Nanobody variants against a thioredoxin-dependent peroxiredoxin

Target, a eukaryotic thioredoxin-dependent peroxiredoxin: MVDPDEKDSSGNPVPSRALHIVGPDKKIKLSFLYPASTGRNMDEVLRALQSLQKASMFKIATPANWKPRDPVVISPSVTDEQAKEMFPAGYQTVDLPSNKKYLRLTNV

Starting nanobody, numbered sequentially along the chain: QLQLVESGGGLVQAGGSMRLSCAASGTIDDYMVGWHRQAPGKQRELVALILFDLPDYDDSVKGRFTISRDNTKNTVYLQMNSLKVEDTAVYYCAAIYIDIYGRGYWGQGTQVTVSS

In silico complex, binder last:
Amino acid sequence: MVDPDEKDSSGNPVPSRALHIVGPDKKIKLSFLYPASTGRNMDEVLRALQSLQKASMFKIATPANWKPRDPVVISPSVTDEQAKEMFPAGYQTVDLPSNKKYLRLTNV
Amino acid sequence: QLQLVESGGGLVQAGGSMRLSCAASGTIDDYMVGWHRQAPGKQRELVALILFDLPDYDDSVKGRFTISRDNTKNTVYLQMNSLKVEDTAVYYCAAIYIDIYGRGYWGQGTQVTVSS
């Protein structure tokens, strides 16, 4: 993959820096693409990998700016009965007053 | 502070379709957004919600209603098909920020009336 805005001295596109995270099914799960002037942040790569692994294991999503010790959100498709089995340590429910269950957060 | 404005309600015949919109005053990327409804003499109930691009529905509307979002317009939609008289209610949009505090915001509601 090349950065379309960057050229070498002959006018050819300069290659972009790419990193791909591939799952056990051999499919790409996440790609990072950096312009040539931007080095990778390996801490971010590891953070993103942990998010992908947890989402594959637990039916959760990580919020914006999530770090590995932060809570995650349980997918809304997980019923309360399923959630009690899948998350036996418990989870916090945050509701609007008229809503029995709206947002469920736990650590995994 | 996030403000939510619902629109698209009105009168529709049973079996018909209607689309509700919930326009937000700011980005909704980090909010779980839901539609609730309150029929006359009943408690407000959750109809549908969307976490990022993951929807979920109350059993009474599964297969008939579809929630979706367009983050470039800061808008959430409820497409309602095969409407029934029992779907008559005021429909409210609600958004809750995705964190442990869960600050929430409600719209003012839009009336949906389904006639037989």

Every structure and binding outcome here comes from prediction, and none has been measured.

The L49W/D99Y/I100K change to the starting design is predicted to hurt binding badly. Beforehand, binder Leu49 rests on target Pro76, binder Asp99 grazes target Leu103 and Leu105, and binder Ile100 makes a backbone hydrogen bond to target Gln92. The variant has no reliable pose, so crowding by the larger aromatic side chains is only a possible cause. The start remains the working design.

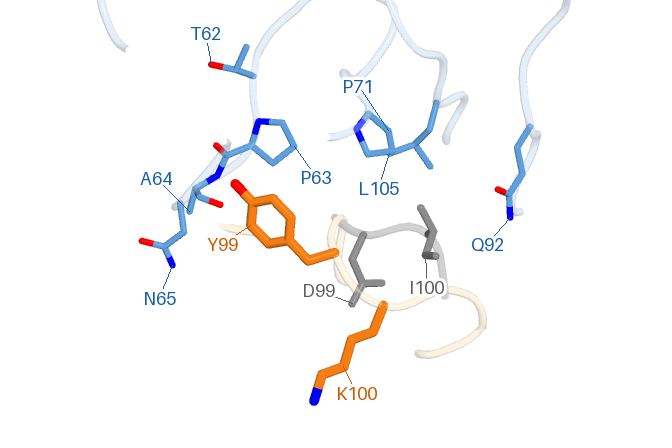
D99Y and I100K are overlaid on the earlier pose near target Pro63, Gln92 and Leu105, with old side chains gray, new ones orange and target residues blue. Dashes in these pictures mark polar contacts in a single prediction; the text follows the consensus of the predictions, so the two can differ.

F52Y/I98V versus the working design: stronger predicted binding. Binder Tyr52 lies against target Ala61, as phenylalanine did. Binder Val98 keeps isoleucine's contacts with target Pro63 and Leu103 and adds Val73, suggesting that the smaller branched side chain settles well into this nonpolar patch. Neither change is tested alone, and both are carried forward.

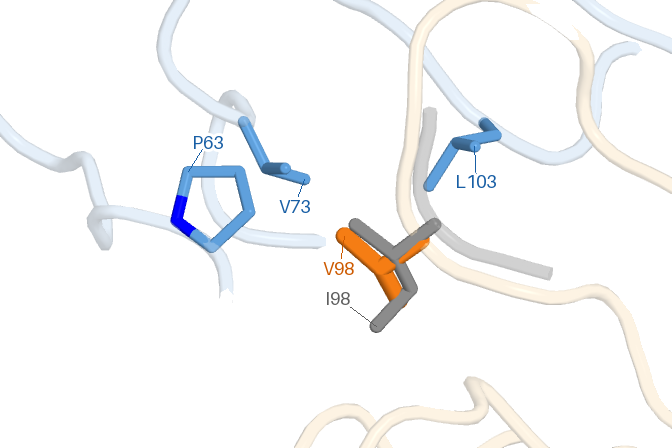
I98V is shown beside target Pro63, Val73 and Leu103.

Engineered into the working design, L54Y/D56T/Y101G greatly loosens modelled binding. Binder Leu54 and Asp56 both sit against target Pro76 before the change, while binder Tyr101 only brushes target Val94. No dependable complex emerges afterward. Altering two neighbours of the same proline may disturb the fit, or glycine may make the binder's CDR3 loop too flexible.

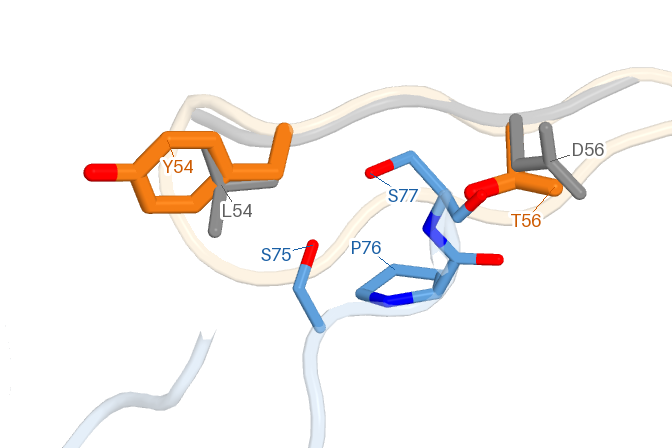
D56T and L54Y are overlaid on the earlier pose by target Ser75, Pro76 and Ser77.

Following M32L/Y52F/V98I, the nanobody is expected to bind far less tightly. Binder Leu32 still meets target Tyr102 and Leu103, and binder Phe52 adds target Thr62 and Pro63. However, binder Ile98 loses target Val73, binder Asp30 loses target Ala64, and binder Ile96 loses target Leu103. This variant is simply the start plus M32L, so the size of the drop suggests that branched leucine fits less well than flexible methionine.

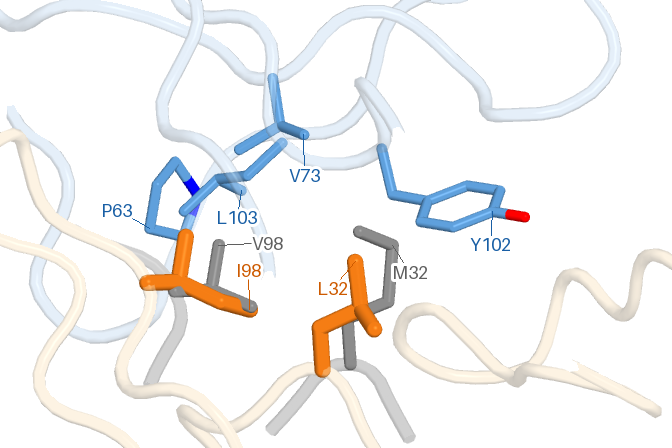
V98I and M32L appear with target Pro63, Val73, Tyr102 and Leu103.

Summary for L49K/I100Y: a large predicted setback. In the working design, binder Ile100 touches target Pro71 and bonds through the backbone to Gln92, while binder Leu49 contacts the rings of target Pro76 and Tyr102. The variant cannot be placed with confidence. Burying a lysine charge against those rings would plausibly be costly, though the tyrosine may contribute too.

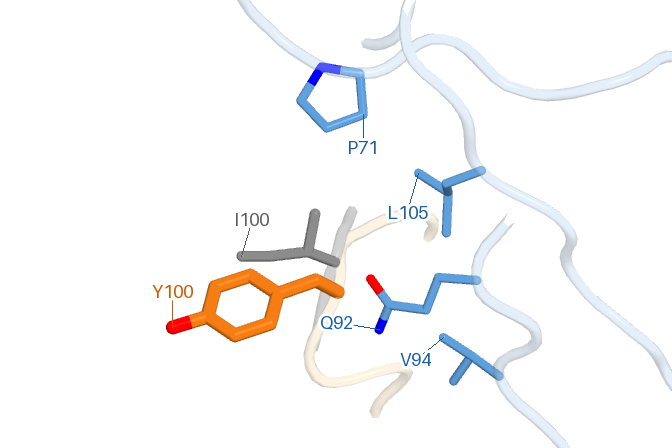
I100Y is overlaid on the earlier pose near target Pro71, Gln92, Val94 and Leu105.

The M32E/D58W/V98F change severely hurts computed binding. It replaces binder Met32, which lies on target Tyr102 and Leu103, binder Val98, which shares that leucine, and binder Asp58, which hardly reaches target Lys100. The new pose is uncertain, but a charge and a bulky ring may both be poor matches for this closely packed nonpolar surface.

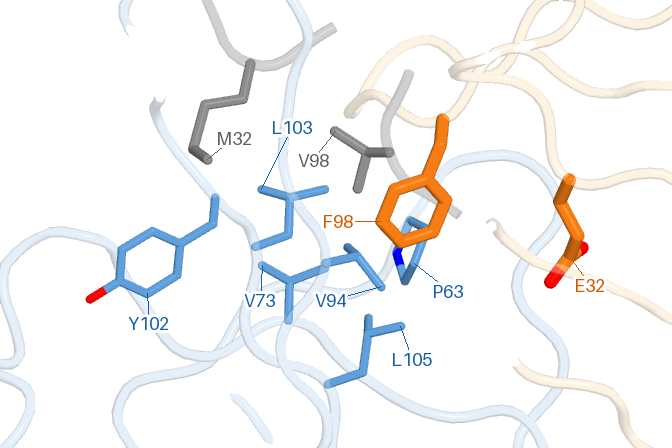
V98F and M32E are shown among target Pro63, Val73, Tyr102 and Leu103.

L51F/D56I/G104K versus the working design: much weaker in the prediction. Before the change, binder Leu51 spans target Val73 and Pro76, binder Asp56 meets the same proline, and binder Gly104 skims target Leu96. Phenylalanine may be too large for the leucine's place, but without a trustworthy pose the three effects cannot be separated.

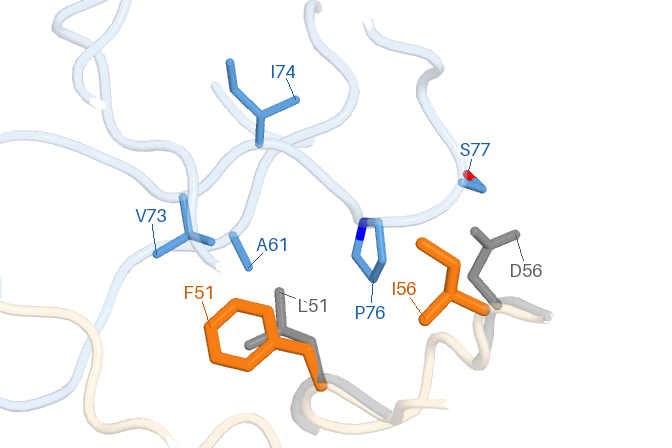
D56I and L51F are overlaid on the earlier pose near target Val73, Pro76 and Ser77.

Built into the working design, L51N/V98F/I100V is predicted to loosen binding sharply. Binder Leu51 and Val98 both cover target Val73, and binder Ile100 leans on target Pro71. The variant finds no convincing placement, perhaps because one of the valine's nonpolar partners turns polar while the other grows much larger.

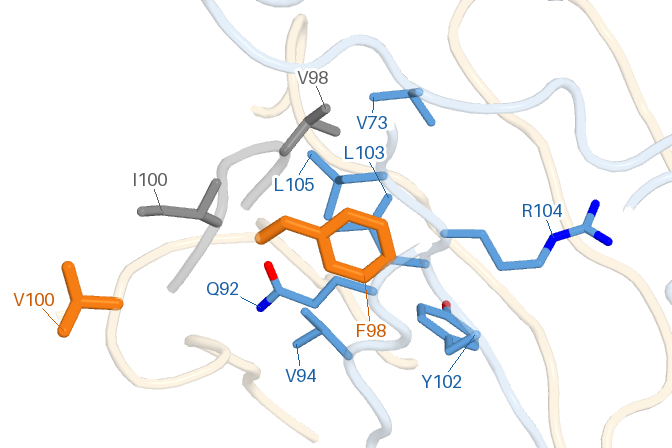
V98F and I100V are overlaid on the earlier pose by target Val73, Gln92 and Leu103.

Following L49I/D56Y/G104E, the nanobody is expected to bind more tightly. Where glycine offered almost nothing, binder Glu104 lies along target Leu96 and Pro97 and hydrogen bonds to both the backbone and side chain of target Ser98. Binder Ile49 keeps target Pro76 and Tyr102, and binder Tyr56 extends from target Pro76 to Ser77. Elsewhere, binder His36 gains a hydrogen bond to target Tyr102 and binder Leu54 meets target Ser75, while binder Ile96 loses target Val94 and Leu103 and binder Val98 also leaves that leucine. The glutamate's bonds are an appealing explanation, although this variant does not isolate them. All three changes enter the working design.

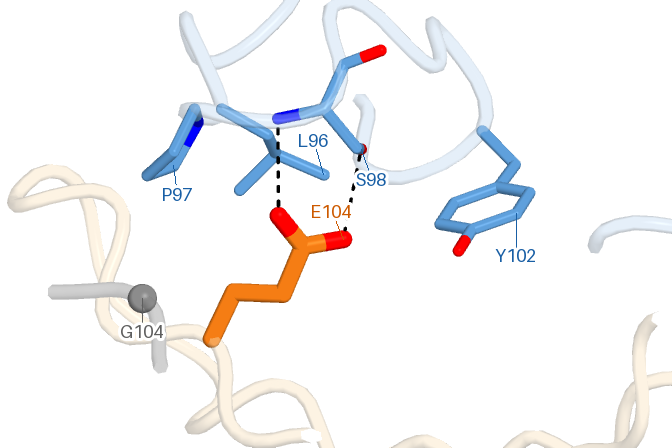
G104E is shown with target Leu96, Pro97, Ser98 and Tyr102.

Summary for Y56D/I100P/E104D: a major setback in modelled binding. Neither binder Asp56 nor Asp104 holds a stable contact, so the hydrogen bonds to target Ser98 disappear. Binder Pro100 meets target Ala61, away from the isoleucine's former neighbours, and binder Leu54 leaves target Ser75, which suggests a shifted pose. Aspartate keeps glutamate's charge but may be one carbon too short to reach the serine.

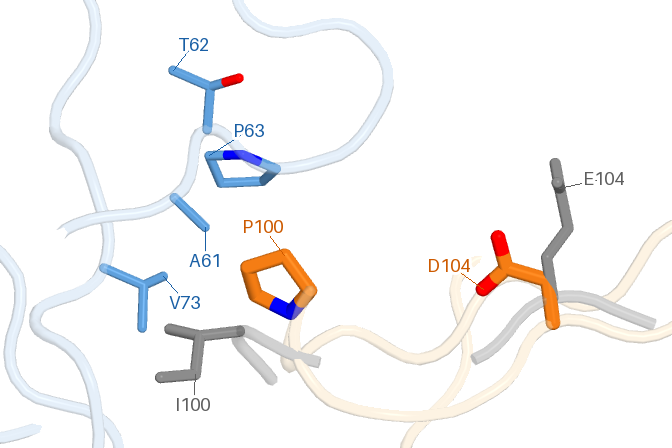
E104D and I100P appear with target Ala61, Pro63 and Val73, the old binder overlaid on the new pose.

The Y52R/L54N/D99Y change is computed to hurt binding heavily. It removes the ring of binder Tyr52 from target Ala61 and the nonpolar binder Leu54 from target Ser75, and it enlarges the lightly engaged binder Asp99. No reliable pose remains to show whether lost packing or added bulk matters more.

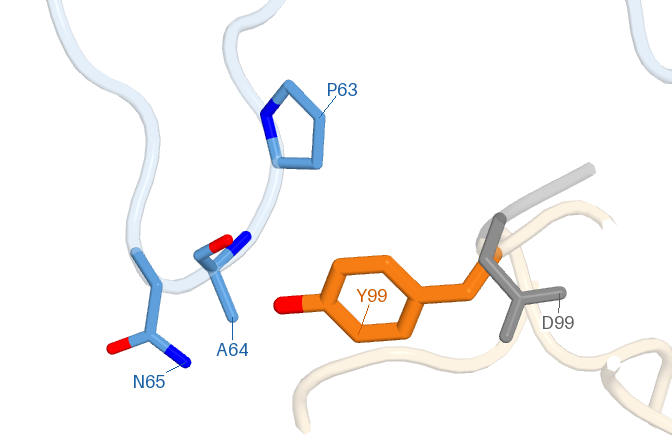
D99Y is overlaid on the earlier pose beside target Pro63, Ala64 and Asn65.

Y52T/D99Y/E104D versus the working design: far weaker predicted binding. Binder Tyr52 gives up the ring that meets target Ala61, binder Glu104 is shortened at target Ser98, and the complex becomes uncertain. Every variant carrying D99Y fares badly, but always alongside other plausible causes.

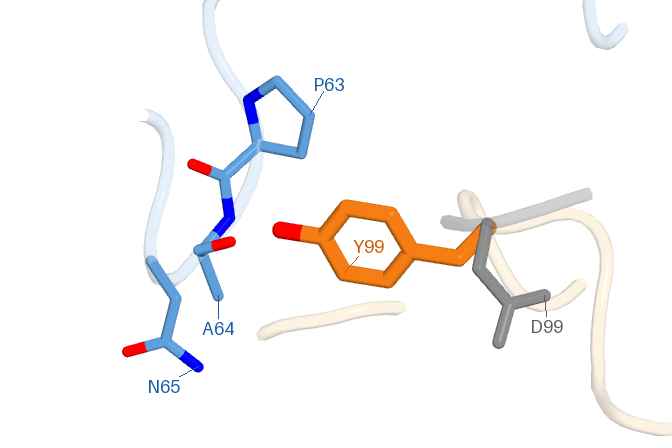
Target Pro63, Ala64 and Asn65 are drawn with D99Y, set onto the earlier pose.

Introduced into the working design, L51V/P55A/Y56R roughly preserves modelled binding. Binder Val51 still covers target Val73 and Pro76, binder Ala55 stays marginal, and binder Arg56 keeps target Pro76 but not Ser77. Binder His36 stops packing against target Tyr102, while gains include a hydrogen bond from binder Asp30 to the backbone of target Ala64. These shifts may cancel out, and the changes are not kept.

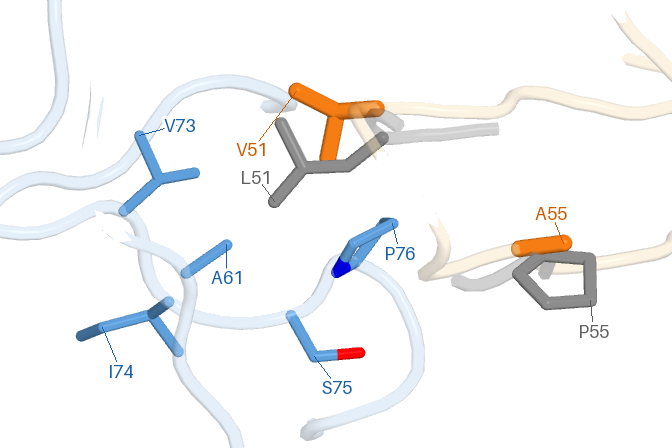
L51V and P55A are shown near target Val73, Ser75 and Pro76.

Following D30K/L51F/E104Y, the nanobody is predicted to bind much less tightly. The variant reverses the charge of binder Asp30 beside target Ala64, enlarges binder Leu51 over target Val73 and Pro76, and removes the carboxylate that bonds to target Ser98. Any of these could explain why no credible pose results.

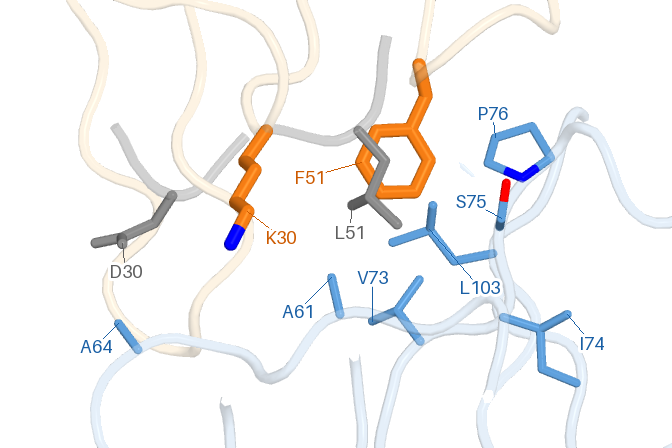
L51F and D30K appear with target Ala64, Val73 and Pro76.

Summary for M32L/Y52F/Y56D: a predicted setback. Binder Phe52 and Asp56 retain their predecessors' contacts, whereas binder Leu32 holds target Tyr102 but loses Leu103. Binder Val98 picks up that leucine, and binder Leu54 loses target Ser75. The result again hints that methionine suits binder position 32 better.

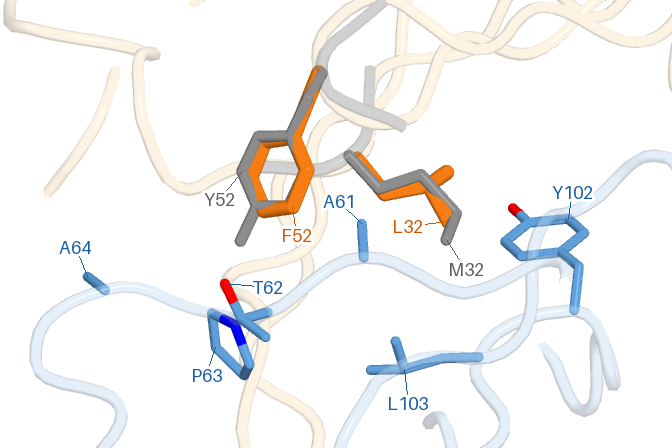
Y52F and M32L are shown with target Ala61, Tyr102 and Leu103.

The L54F/Y56D/I100P change is about neutral for computed binding. Binder Phe54 only grazes target Ser75, binder Asp56 keeps target Pro76 and Ser77, binder Pro100 settles on target Leu105, and binder Ile96 regains target Leu103. Since Y56D/I100P is tolerated here, E104D becomes the likeliest cause of the drop with Y56D/I100P/E104D. The working design stays as it is.

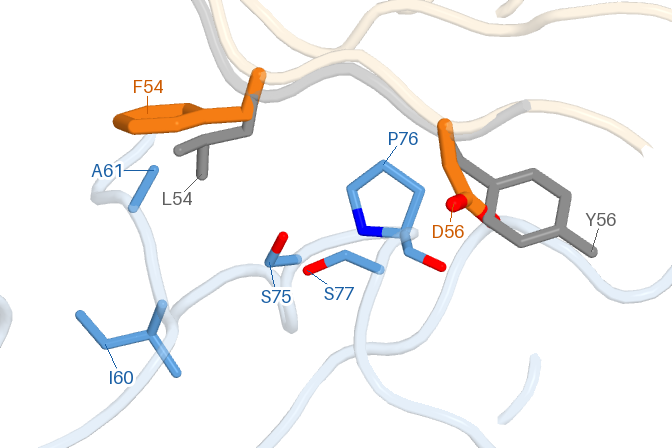
L54F and Y56D appear beside target Ala61, Ser75, Pro76 and Ser77.

I49R/G102A/E104D versus the working design: much weaker, as modelled. Arginine brings a charge where binder Ile49 meets target Pro76 and Tyr102, and the acid that reaches target Ser98 is shortened again. Binder Gly102, in faint contact with target Val94 through Pro97, gains a methyl group. The pose is unresolved, but the first two changes echo earlier losses.

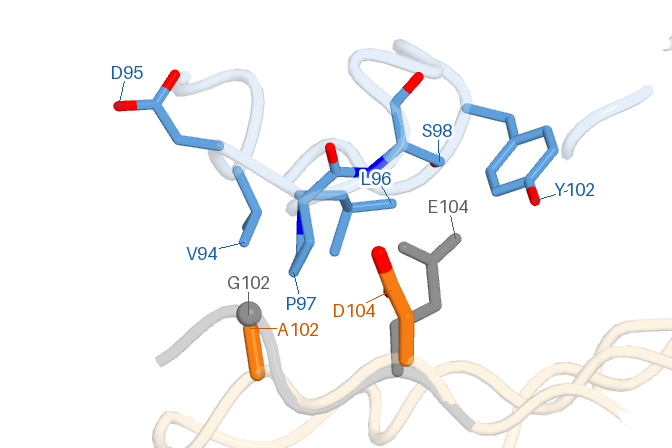
E104D and G102A are overlaid on the earlier pose along target Val94 through Ser98.

Engineered into the working design, Y52F/Y56D/I100K tightens predicted binding. Binder Phe52 stays on target Ala61, and binder Asp56 on target Pro76 and Ser77. Binder Lys100, like the isoleucine before it, only skims target Val94 and Leu105, and binder Met32 loses target Leu103. These contacts do not explain the gain, though lysine may suit a largely exposed site. All three changes are kept.

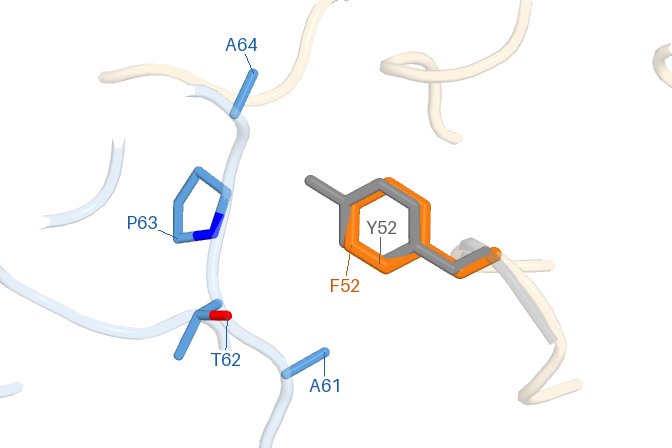
Y52F is shown beside target Ala61, Thr62, Pro63 and Ala64.

This variant is the best overall and differs from the start by L49I/I98V/I100K/G104E. It ranks far above the start in predicted binding, with a moderately confident interface.

Final sequence: QLQLVESGGGLVQAGGSMRLSCAASGTIDDYMVGWHRQAPGKQRELVAIILFDLPDYDDSVKGRFTISRDNTKNTVYLQMNSLKVEDTAVYYCAAIYVDKYGREYWGQGTQVTVSS

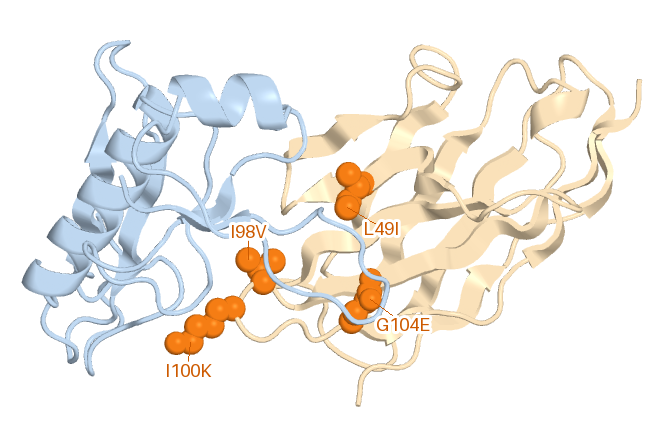
The whole final complex shows the target in pale blue, the binder in pale orange and the side chains that differ from the start as orange spheres.

The predictions favor a binder that covers the target's nonpolar surface with modestly sized aliphatic side chains. That means isoleucine or leucine at binder position 49 against target Pro76 and Tyr102, leucine or valine at 51 over target Val73 and Pro76, and valine at 98 against target Pro63 and Val73. Binder Met32, His36, Leu46 and Ile96 surround target Tyr102, with the histidine supplying a hydrogen bond. The better designs also keep an aromatic ring at binder position 52 on target Ala61, and a glutamate at 104 long enough to bond to target Ser98. Binder positions 56 and 100 are more forgiving and accept charged residues.

The predictions disfavor variants with a positive charge or tryptophan at binder position 49, phenylalanine at 51 or 98, leucine or glutamate at 32, tyrosine at 99, or aspartate at 104. These changes arrive in combination with others, so each warning is an inference from the pattern across variants.